The target is the ribonuclease VapC from Actinomycetes.

Target sequence: MNFLFDTNVIAELTTRTKPDERVLAWFHSTPRPSRYVSVITIGEIEAGVAATPDSLRQARYAQALADVRHEYRSRIAVIGEPEAITYVAMHRRLKAAGTNIDPADALIAATALANDWTVATRNAKHFERTGASVVNPWDHAA

Starting nanobody binder, numbered sequentially: DVQLQASGGGSVQAGGSLRLSCVASQNNIEDFTFGWYRQVPGSQRERVALILFDATLYAGSVEGRFTISRDNAKNSIYLQMNNLKPEDSAVYYCRAQYSGKYWGQGTQVTVSS

Predicted structure:
């Protein structure tokens, strides 16, 4: 089973001095080759680094981003044609149902769905009705 | 919550065709994402086809030979399998997803050379 980590999971694992024990236990229960990060998450972390006003915090976040790029260098999921097709269909279905979704969440869900992966996220409700499989590491029994 | 009944499996010679059907217990299936999966003993299930709204995706190994479709009036999802090969032999499962994941019972497809 392959996992696509949402930004909040990556942030918990890389920017917290003491990550939640349930998230850590869940993370260590996954094989390293099964762990993927979306290009959207890379973009979100980069933007968060640029927006941080405190220089010491910005440097720490920049280091976390570098560590993510290194750890996931062969497991960064791109948005190609299958992901784009899935995204457009998902967006049209959700729009027809009157459901709003953040574009970043929709792209992450579409990437997972196109690859038959599971989204790992704290915000499982945001992925409701996307059709993607979802797991919340904060619900893991530690 | 949602029950799925898969059928249409059987034995066929290479080059033949089969049509699998999956009937959902619940109306308004247009909101669900559906997939057809297959499993060979000792292996994990692999997805061969997906239908989401008006879009379809296929595994490379079946593209051009398999077609997934939906009939909302009959609460049914189909997999048309043409030009079947011995490597297509497997137990086939349909899967529905909306807020949860629901699996049908498997139906055996056996393709002889």
């Amino acid at each position: 089973m392959n996992f696509l980590f949402d930004t909040n999971v990556i942030a918990e694992l890389t920017t917290r001095t003491k990550p939640d024990e349930r998230v850590l236990a869940w993370f260590h229960s996954t094989p390293r080759p099964s762990r993927y990060v979306s290009v959207i998450t890379i973009g979100e972390i980069e933007a968060g680094v640029a927006a941080t006003p405190d220089s010491l915090r910005q440097a720490r976040y920049a280091q976390a981003l570098a560590d993510v790029r290194h750890e996931y260098r062969s497991r960064i999921a791109v948005i190609g044609e299958p992901e784009a097709i899935t995204y457009v269909a998902m967006h049209r279905r959700l729009k027809a149902a009157g459901t709003n979704i953040d574009p970043a969440d929709a792209l992450i869900a579409a990437t997972a769905l196109a690859n038959d992966w599971t989204v790992a996220t704290r915000n499982a409700k945001h992925f409701e009705r996307t059709g993607a499989s979802v797991v919340n590491p904060w619900d893991h029994a530690a | 919550d949602v029950q799925l009944q898969a059928s249409g499996g059987g034995s066929v010679q290479a080059g033949g065709s089969l049509r699998l059907s999956c009937v959902a217990s619940q109306n308004n299936i247009e909101d669900f994402t559906f997939g057809w999966y297959r499993q060979v003993p000792g292996s994990q299930r692999e997805r061969v086809a997906l239908i989401l709204f008006d879009a379809t995706l296929y595994a490379g190994s079946v593209e051009g030979r398999f077609t997934i479709s939906r009939d909302n009036a009959k609460n049914s999802i189909y997999l048309q399998m043409n030009n079947l090969k011995p490597e297509d032999s497997a137990v086939y499962y349909c899967r529905a997803q909306y807020s949860g994941k629901y699996w049908g019972q498997g139906t055996q497809v056996t393709v002889s050379s």

All structures and binding effects here are model predictions, so experiments might show something different.

## Design 1

In the binder's CDR3, Y98 hydrogen-bonds to target R129, while G100 makes no lasting contact. Does Y98->R + G100->K sacrifice binding strength?

Prediction: No, strength is about preserved. R98 only grazes target E128 and G131, and K100 finds no partner. The bond to R129 seems dispensable. The starting binder remains the template, the best design so far, on which changes are made.

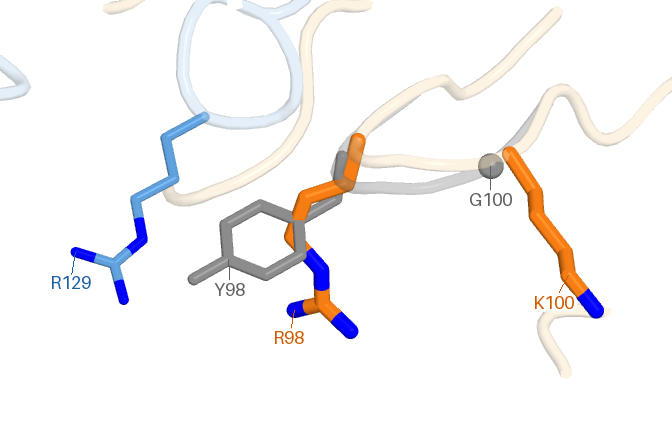
Y98->R + G100->K near target R129, with old side chains gray, new ones orange and target residues blue. Each close-up shows one of several predicted models, with close polar atoms joined by dashes; the text goes by what most predictions agree on, which may be fewer bonds.

## Design 2

F53 in CDR2 rests against target R92 and R93. Q97 in CDR3 hydrogen-bonds to the backbone of target G131 and A132. Is F53->Y + Q97->T something I'd regret ordering?

Prediction: No, it improves binding. Y53 keeps both arginine contacts, and the shorter T97 still bonds to G131. The contacts do not explain the gain or say which change brings it. This becomes the template.

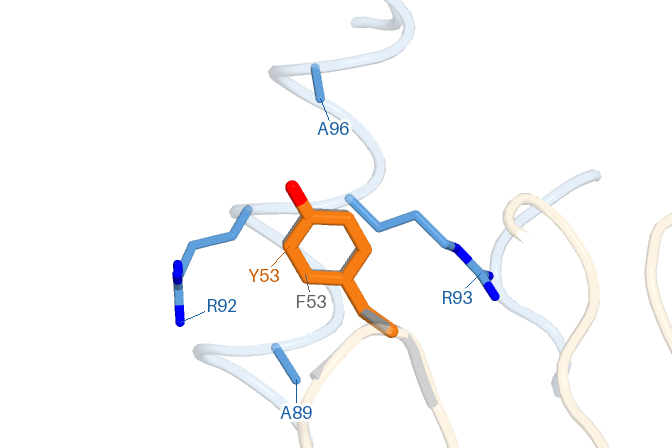
F53->Y beside target A89, R92, R93 and A96.

## Design 3

In CDR2, L50 touches target L113, and Y53 lies against target R92 and R93. Does the L50->K + Y53->F variant enhance binding?

Prediction: No, it greatly reduces binding. K50 forms a salt bridge with target D116, but the binder shifts and its D31, T33 and R47 lose hydrogen bonds. F53 moves toward target A89 and M90. Since the starting binder already has phenylalanine there, the new charge at 50 is the likelier culprit.

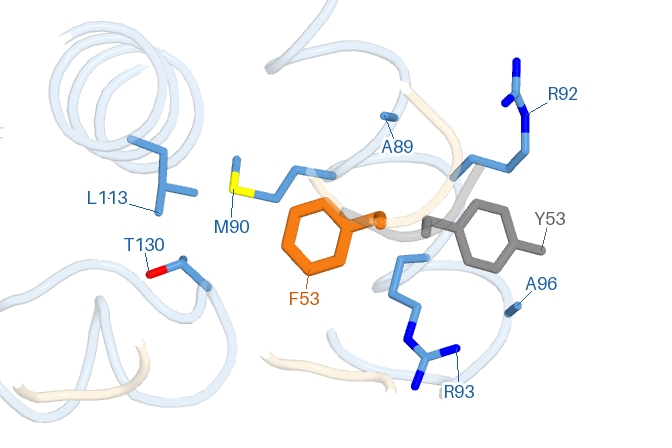
Y53->F among target A89, M90, R92 and R93.

## Design 4

E30 in CDR1 just brushes target R93, while L57 in CDR2 sits against target P82 and A114. Does E30->A + L57->A sacrifice binding strength?

Prediction: Yes, a great deal. No reliable bound arrangement emerges, so new contacts cannot be read. Shortening L57 plausibly removes a hydrophobic support, although the two changes are not separated.

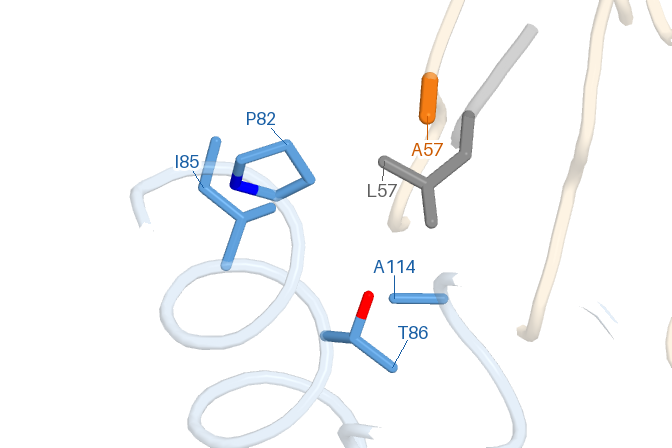
L57->A near target P82, I85, T86 and A114.

## Design 5

In the template, Y98 packs against and hydrogen-bonds to target R129, while its neighbor S99 has no stable partner. Would I regret ordering Y98->R + S99->G?

Prediction: No, binding improves greatly. G99 makes backbone-to-backbone hydrogen bonds with target A132 and V134, binder T97 settles against A132 and S133, and R98 touches the target only lightly. Binder T33 trades its bond to target R93 for one to G131.

Giving up the R129 contacts while adding a flexible glycine may let CDR3 lie along the target's backbone. Both changes enter the template.

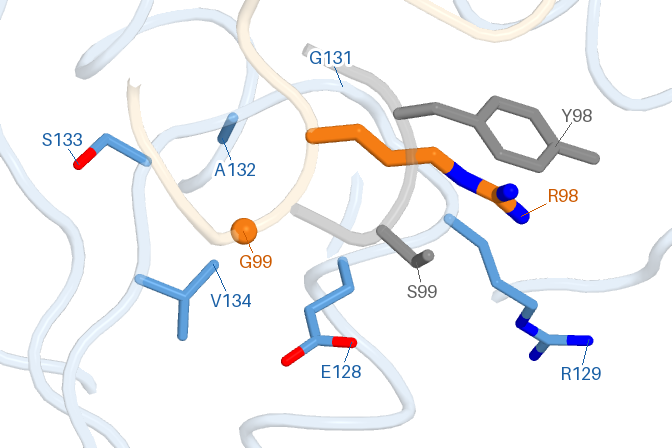
Y98->R + S99->G along target E128, R129 and G131 to V134.

## Design 6

In CDR2, D54 forms a salt bridge with target R92, and L57 nestles against target P82, I85 and A114. Does D54->N + L57->F enhance binding?

Prediction: No, binding drops sharply. Neutral N54 has no steady partner, and F57 touches target I85 and T86 but leaves P82 and A114. The ring may fit this patch less well than leucine, and the lost charge pair may add to the cost.

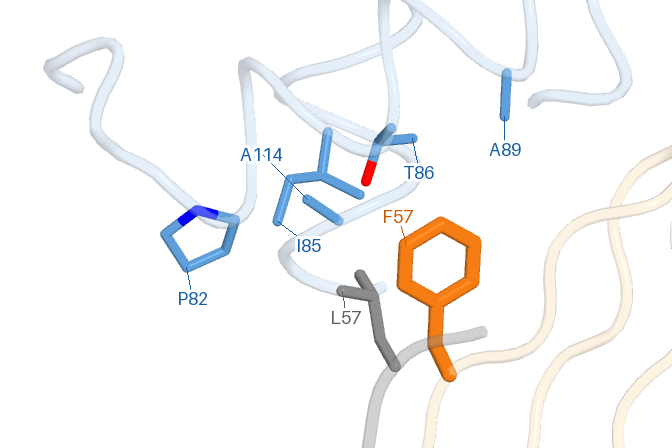
L57->F near target P82, I85, T86 and A114.

## Design 7

D31 in CDR1 hydrogen-bonds through its backbone to target R93, and L52 in CDR2 contacts target A89 and M90. Does D31->F + L52->P sacrifice binding strength?

Prediction: Yes, strength falls. F31 leans on R93, P52 touches target T86 instead, and binder Y53 and D54 both let go of target R92. Proline restricts the backbone and may distort CDR2.

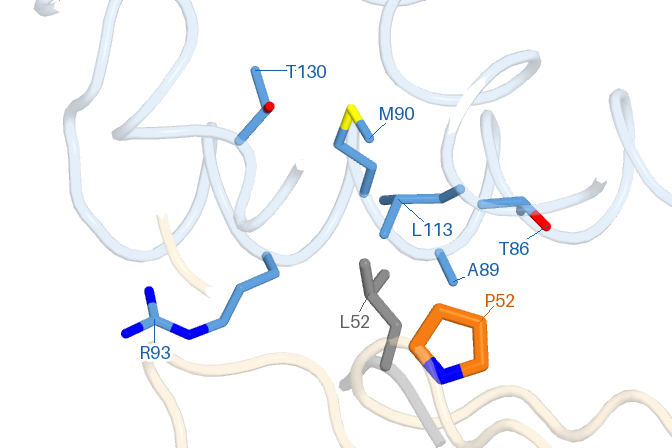
L52->P near target T86, A89, M90 and R93.

## Design 8

Binder Y53 lies against target R92 and R93, and G99 pairs with the backbone of target A132 and V134. Is Y53->E + G99->F an order I'd regret?

Prediction: Probably, as binding gets much worse. E53 gains a salt bridge to R93 but leaves R92. F99 rests on target E128 and R129, without the backbone pairing. One new charge pair apparently cannot replace the ring's packing and those hydrogen bonds.

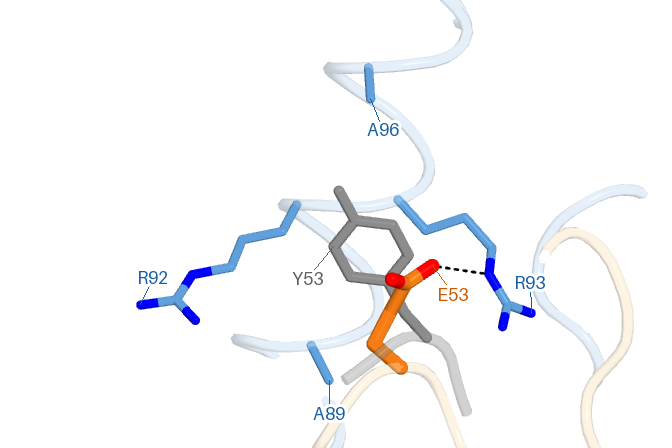
Y53->E beside target A89, R92, R93 and A96.

## Design 9

T33 in CDR1 touches target L113 and hydrogen-bonds to the backbone of target G131. G100 has no lasting contact. Does the T33->A + G100->K variant enhance binding?

Prediction: Yes, it enhances binding. A33 sits against G131, and K100 again finds no partner. A small side chain may suit this close approach, but the contacts offer no clear explanation. The template takes both changes.

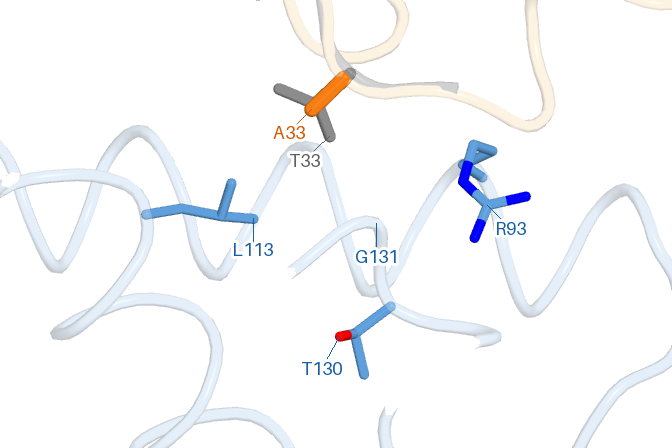
T33->A near target R93, L113, T130 and G131.

## Design 10

Binder D54 and R95 form salt bridges with target R92 and D116, respectively. Does D54->G + R95->K sacrifice binding strength?

Prediction: Yes, heavily. K95 keeps the bridge, but G54 holds nothing, binder Y53 leaves R92, and binder T97 leaves target A132 and S133. Glycine may loosen CDR2, or lysine may not reproduce arginine's broader hydrogen-bonding geometry.

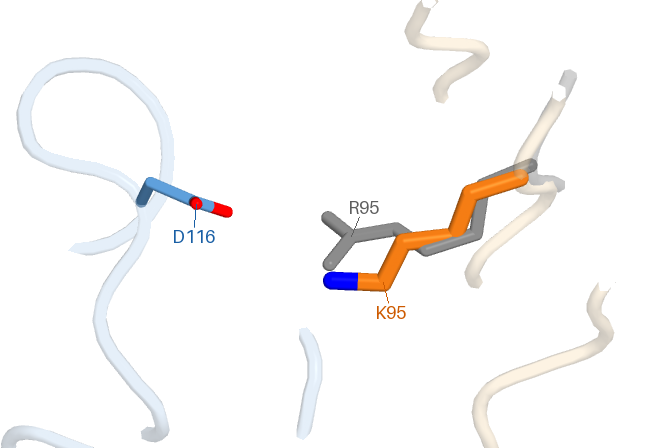
R95->K facing target D116.

## Design 11

In CDR2, L50 now only grazes target L113, and A55 is in light contact with target I85 and A89. Would I regret ordering L50->R + A55->R?

Prediction: Probably, since binding is far weaker. R50 bridges to target D116 and R55 hydrogen-bonds to target T86, yet binder Y37 loses its packing on D116 and R47 its bond to L113. As in design 3, a long cation at 50 may crowd a site already served by binder R47 and R95.

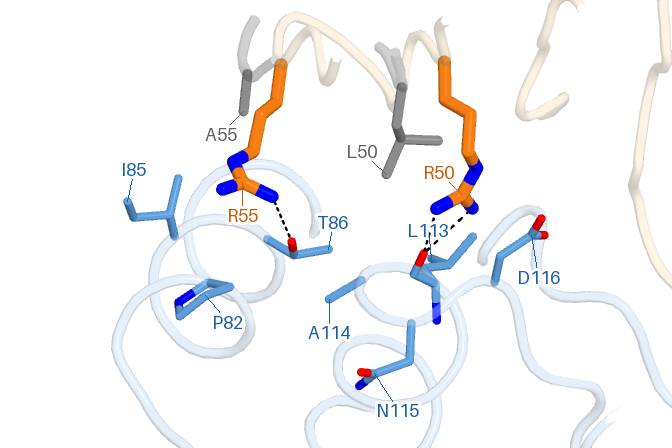
L50->R + A55->R near target I85, T86, L113 and D116.

## Design 12

Binder D54 pairs with target R92, and G99 bonds to the backbone of target A132 and V134. Does D54->N + G99->Y enhance binding?

Prediction: No, it reduces binding. Y99 keeps the backbone bonds and adds contact with target A124 and V134, while N54 loses the salt bridge. Either that loss or the ring's bulk could be responsible.

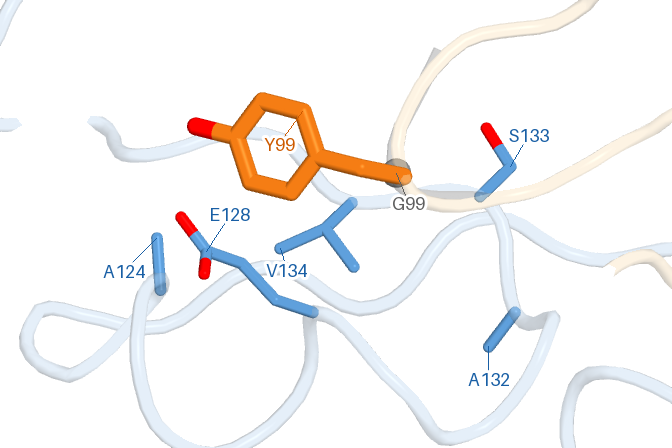
G99->Y beside target A124, E128, A132 and V134.

## Design 13

Binder D31 now only brushes target R93, and K101 in CDR3 rests on target S133. Does D31->E + K101->I sacrifice binding strength?

Prediction: No, strength is roughly preserved. E31 stays peripheral and I101 still touches S133, suggesting that this contact needs no charge.

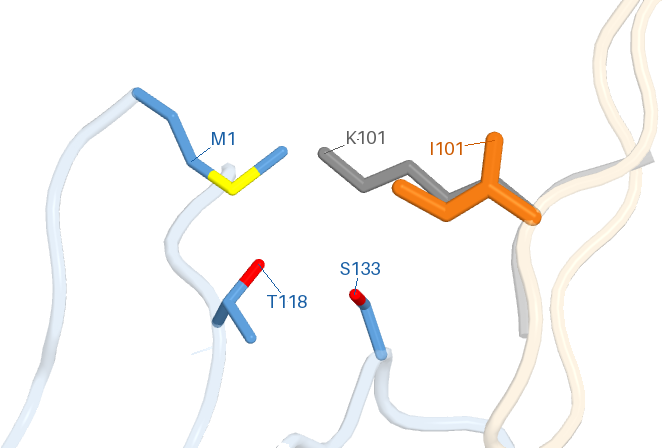
K101->I near target M1, T118 and S133.

## Design 14

In CDR3, R95 bridges to target D116, and G99 pairs with target A132 and V134. Is R95->Y + G99->S something I'd regret ordering?

Prediction: Probably, because binding gets much worse. Neither new residue holds a steady contact, and binder T97 leaves target A132 and S133, although binder K101 now reaches D116. Removing R95 may unseat the loop, with serine's share unresolved by this pair.

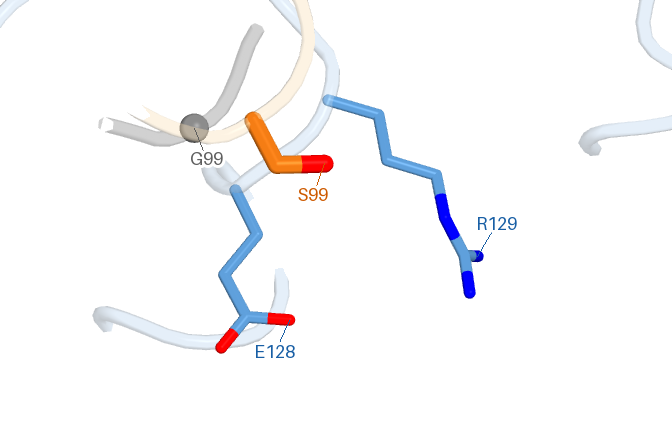
G99->S near target E128 and R129, with the old binder laid onto the new pose.

## Design 15

Binder A33 touches target G131, and L52 touches target M90. Does the A33->S + L52->F variant enhance binding?

Prediction: No, binding is essentially unaltered. S33 hydrogen-bonds to the backbone of G131, and F52 spreads across target A89, M90, R93, L113, T130 and G131. There seems to be room for a ring, but the added contact brings no net gain.

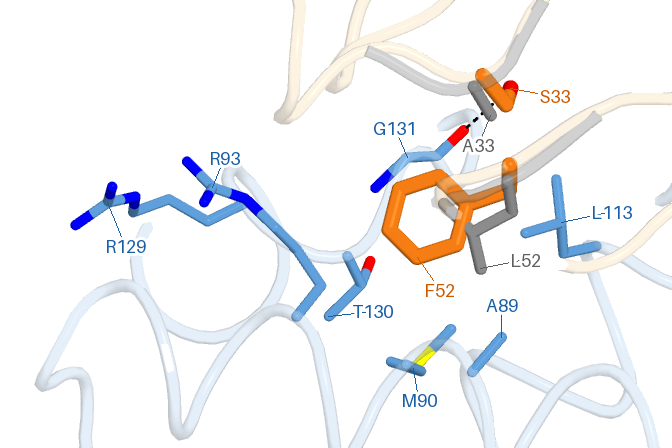
A33->S + L52->F among target A89, M90, R93, L113, T130 and G131.

## Design 16

The template's D54 bridges to target R92, and its G99 bonds to target A132 and V134. Does D54->Q + G99->M sacrifice binding strength?

Prediction: No, strength holds about level. Q54 loses the bridge. M99 retains the backbone bonds and packs against target A124, E128 and V134, while binder D31 gains a salt bridge to target R129. These gains may offset the loss, so neither D54 nor G99 appears indispensable.

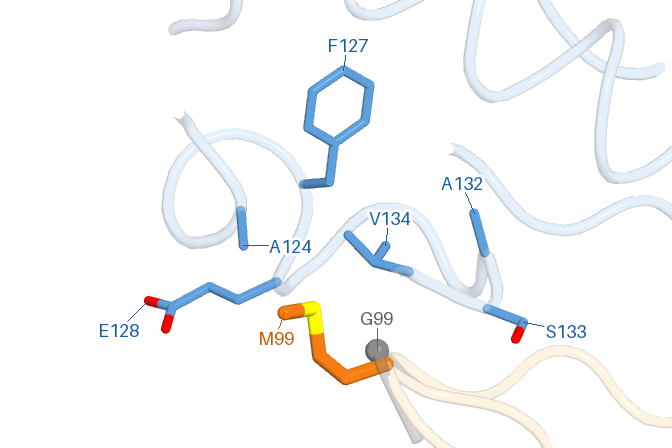
G99->M beside target A124, E128, A132 and V134.

## Design 17

Binder E30 skims target R93, and K101 lies against target S133. Would I regret ordering E30->L + K101->S?

Prediction: Not really, as binding is about unchanged. L30 and S101 only graze those same residues. Both positions seem tolerant, which points further toward L57 as the cause in design 4.

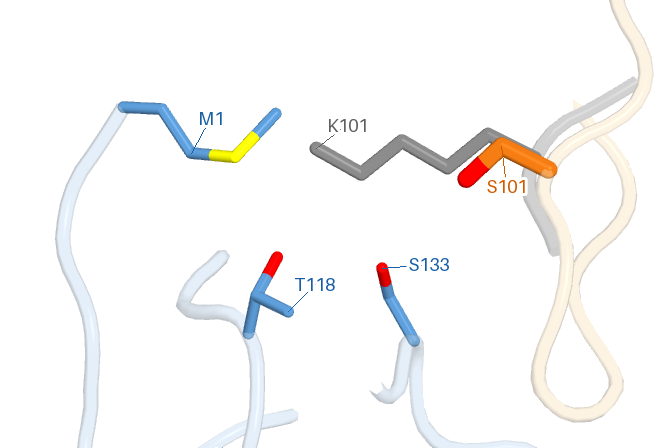
K101->S near target M1, T118 and S133.

## Design 18

Binder L52 contacts target M90, and G99 pairs with target A132 and V134. Does L52->Y + G99->S enhance binding?

Prediction: No, binding stays much the same. Y52 covers more surface and hydrogen-bonds to target R93 and the backbone of T130. S99 keeps the backbone pairing, which suggests that losing R95 is the main problem in design 14.

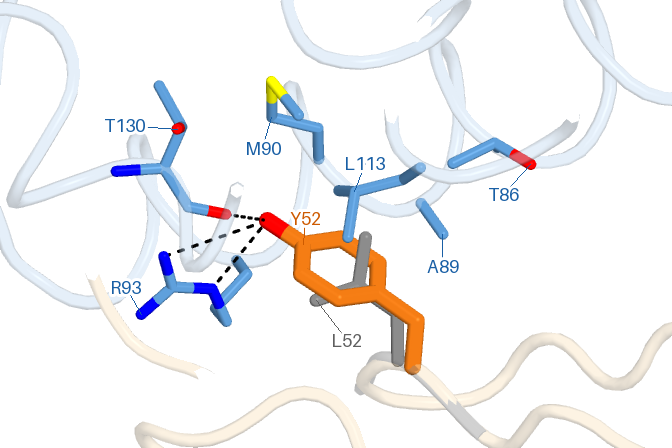
L52->Y among target A89, M90, R93, L113 and T130.

## What the predictions favor

Design 9 is the best overall. It carries T33->A + F53->Y + Q97->T + Y98->R + S99->G + G100->K and is predicted to bind far better than the starting nanobody, with a confidently modelled interface.

Final sequence: DVQLQASGGGSVQAGGSLRLSCVASQNNIEDFAFGWYRQVPGSQRERVALILYDATLYAGSVEGRFTISRDNAKNSIYLQMNNLKPEDSAVYYCRATRGKKYWGQGTQVTVSS

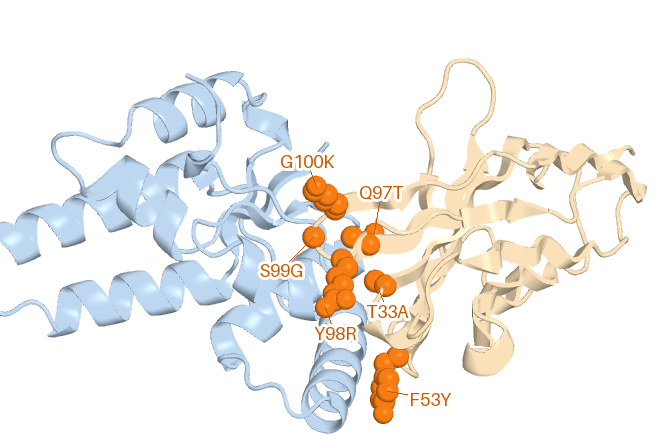
The final complex, with the target pale blue, the binder pale orange and side chains that differ from the start as orange spheres.

Because changes come in pairs, preferences at single positions are inferences. The predictions favor a CDR3 that pairs its backbone with target A132 and V134. Glycine at binder position 99 allows this, serine and methionine can too, and aromatic rings there appear only in poorer designs. They also favor keeping binder Y37, R47 and R95 around target D116, with a small residue at 33 beside target G131.

In CDR2, they favor an aromatic ring at 53 against target R92 and R93, and leucine at 57 on target P82, I85 and A114. Aspartate at 54 is the safer partner for R92, though its loss can apparently be offset. Position 52 accepts leucine or an aromatic ring, and positions 30, 31 and 101 tolerate the substitutions in designs 13 and 17.

The predictions argue against a positive charge at 50, proline at 52, glutamate at 53, and replacing L57 or R95. Extra salt bridges or broader packing do not by themselves improve predicted binding, especially when they displace existing contacts.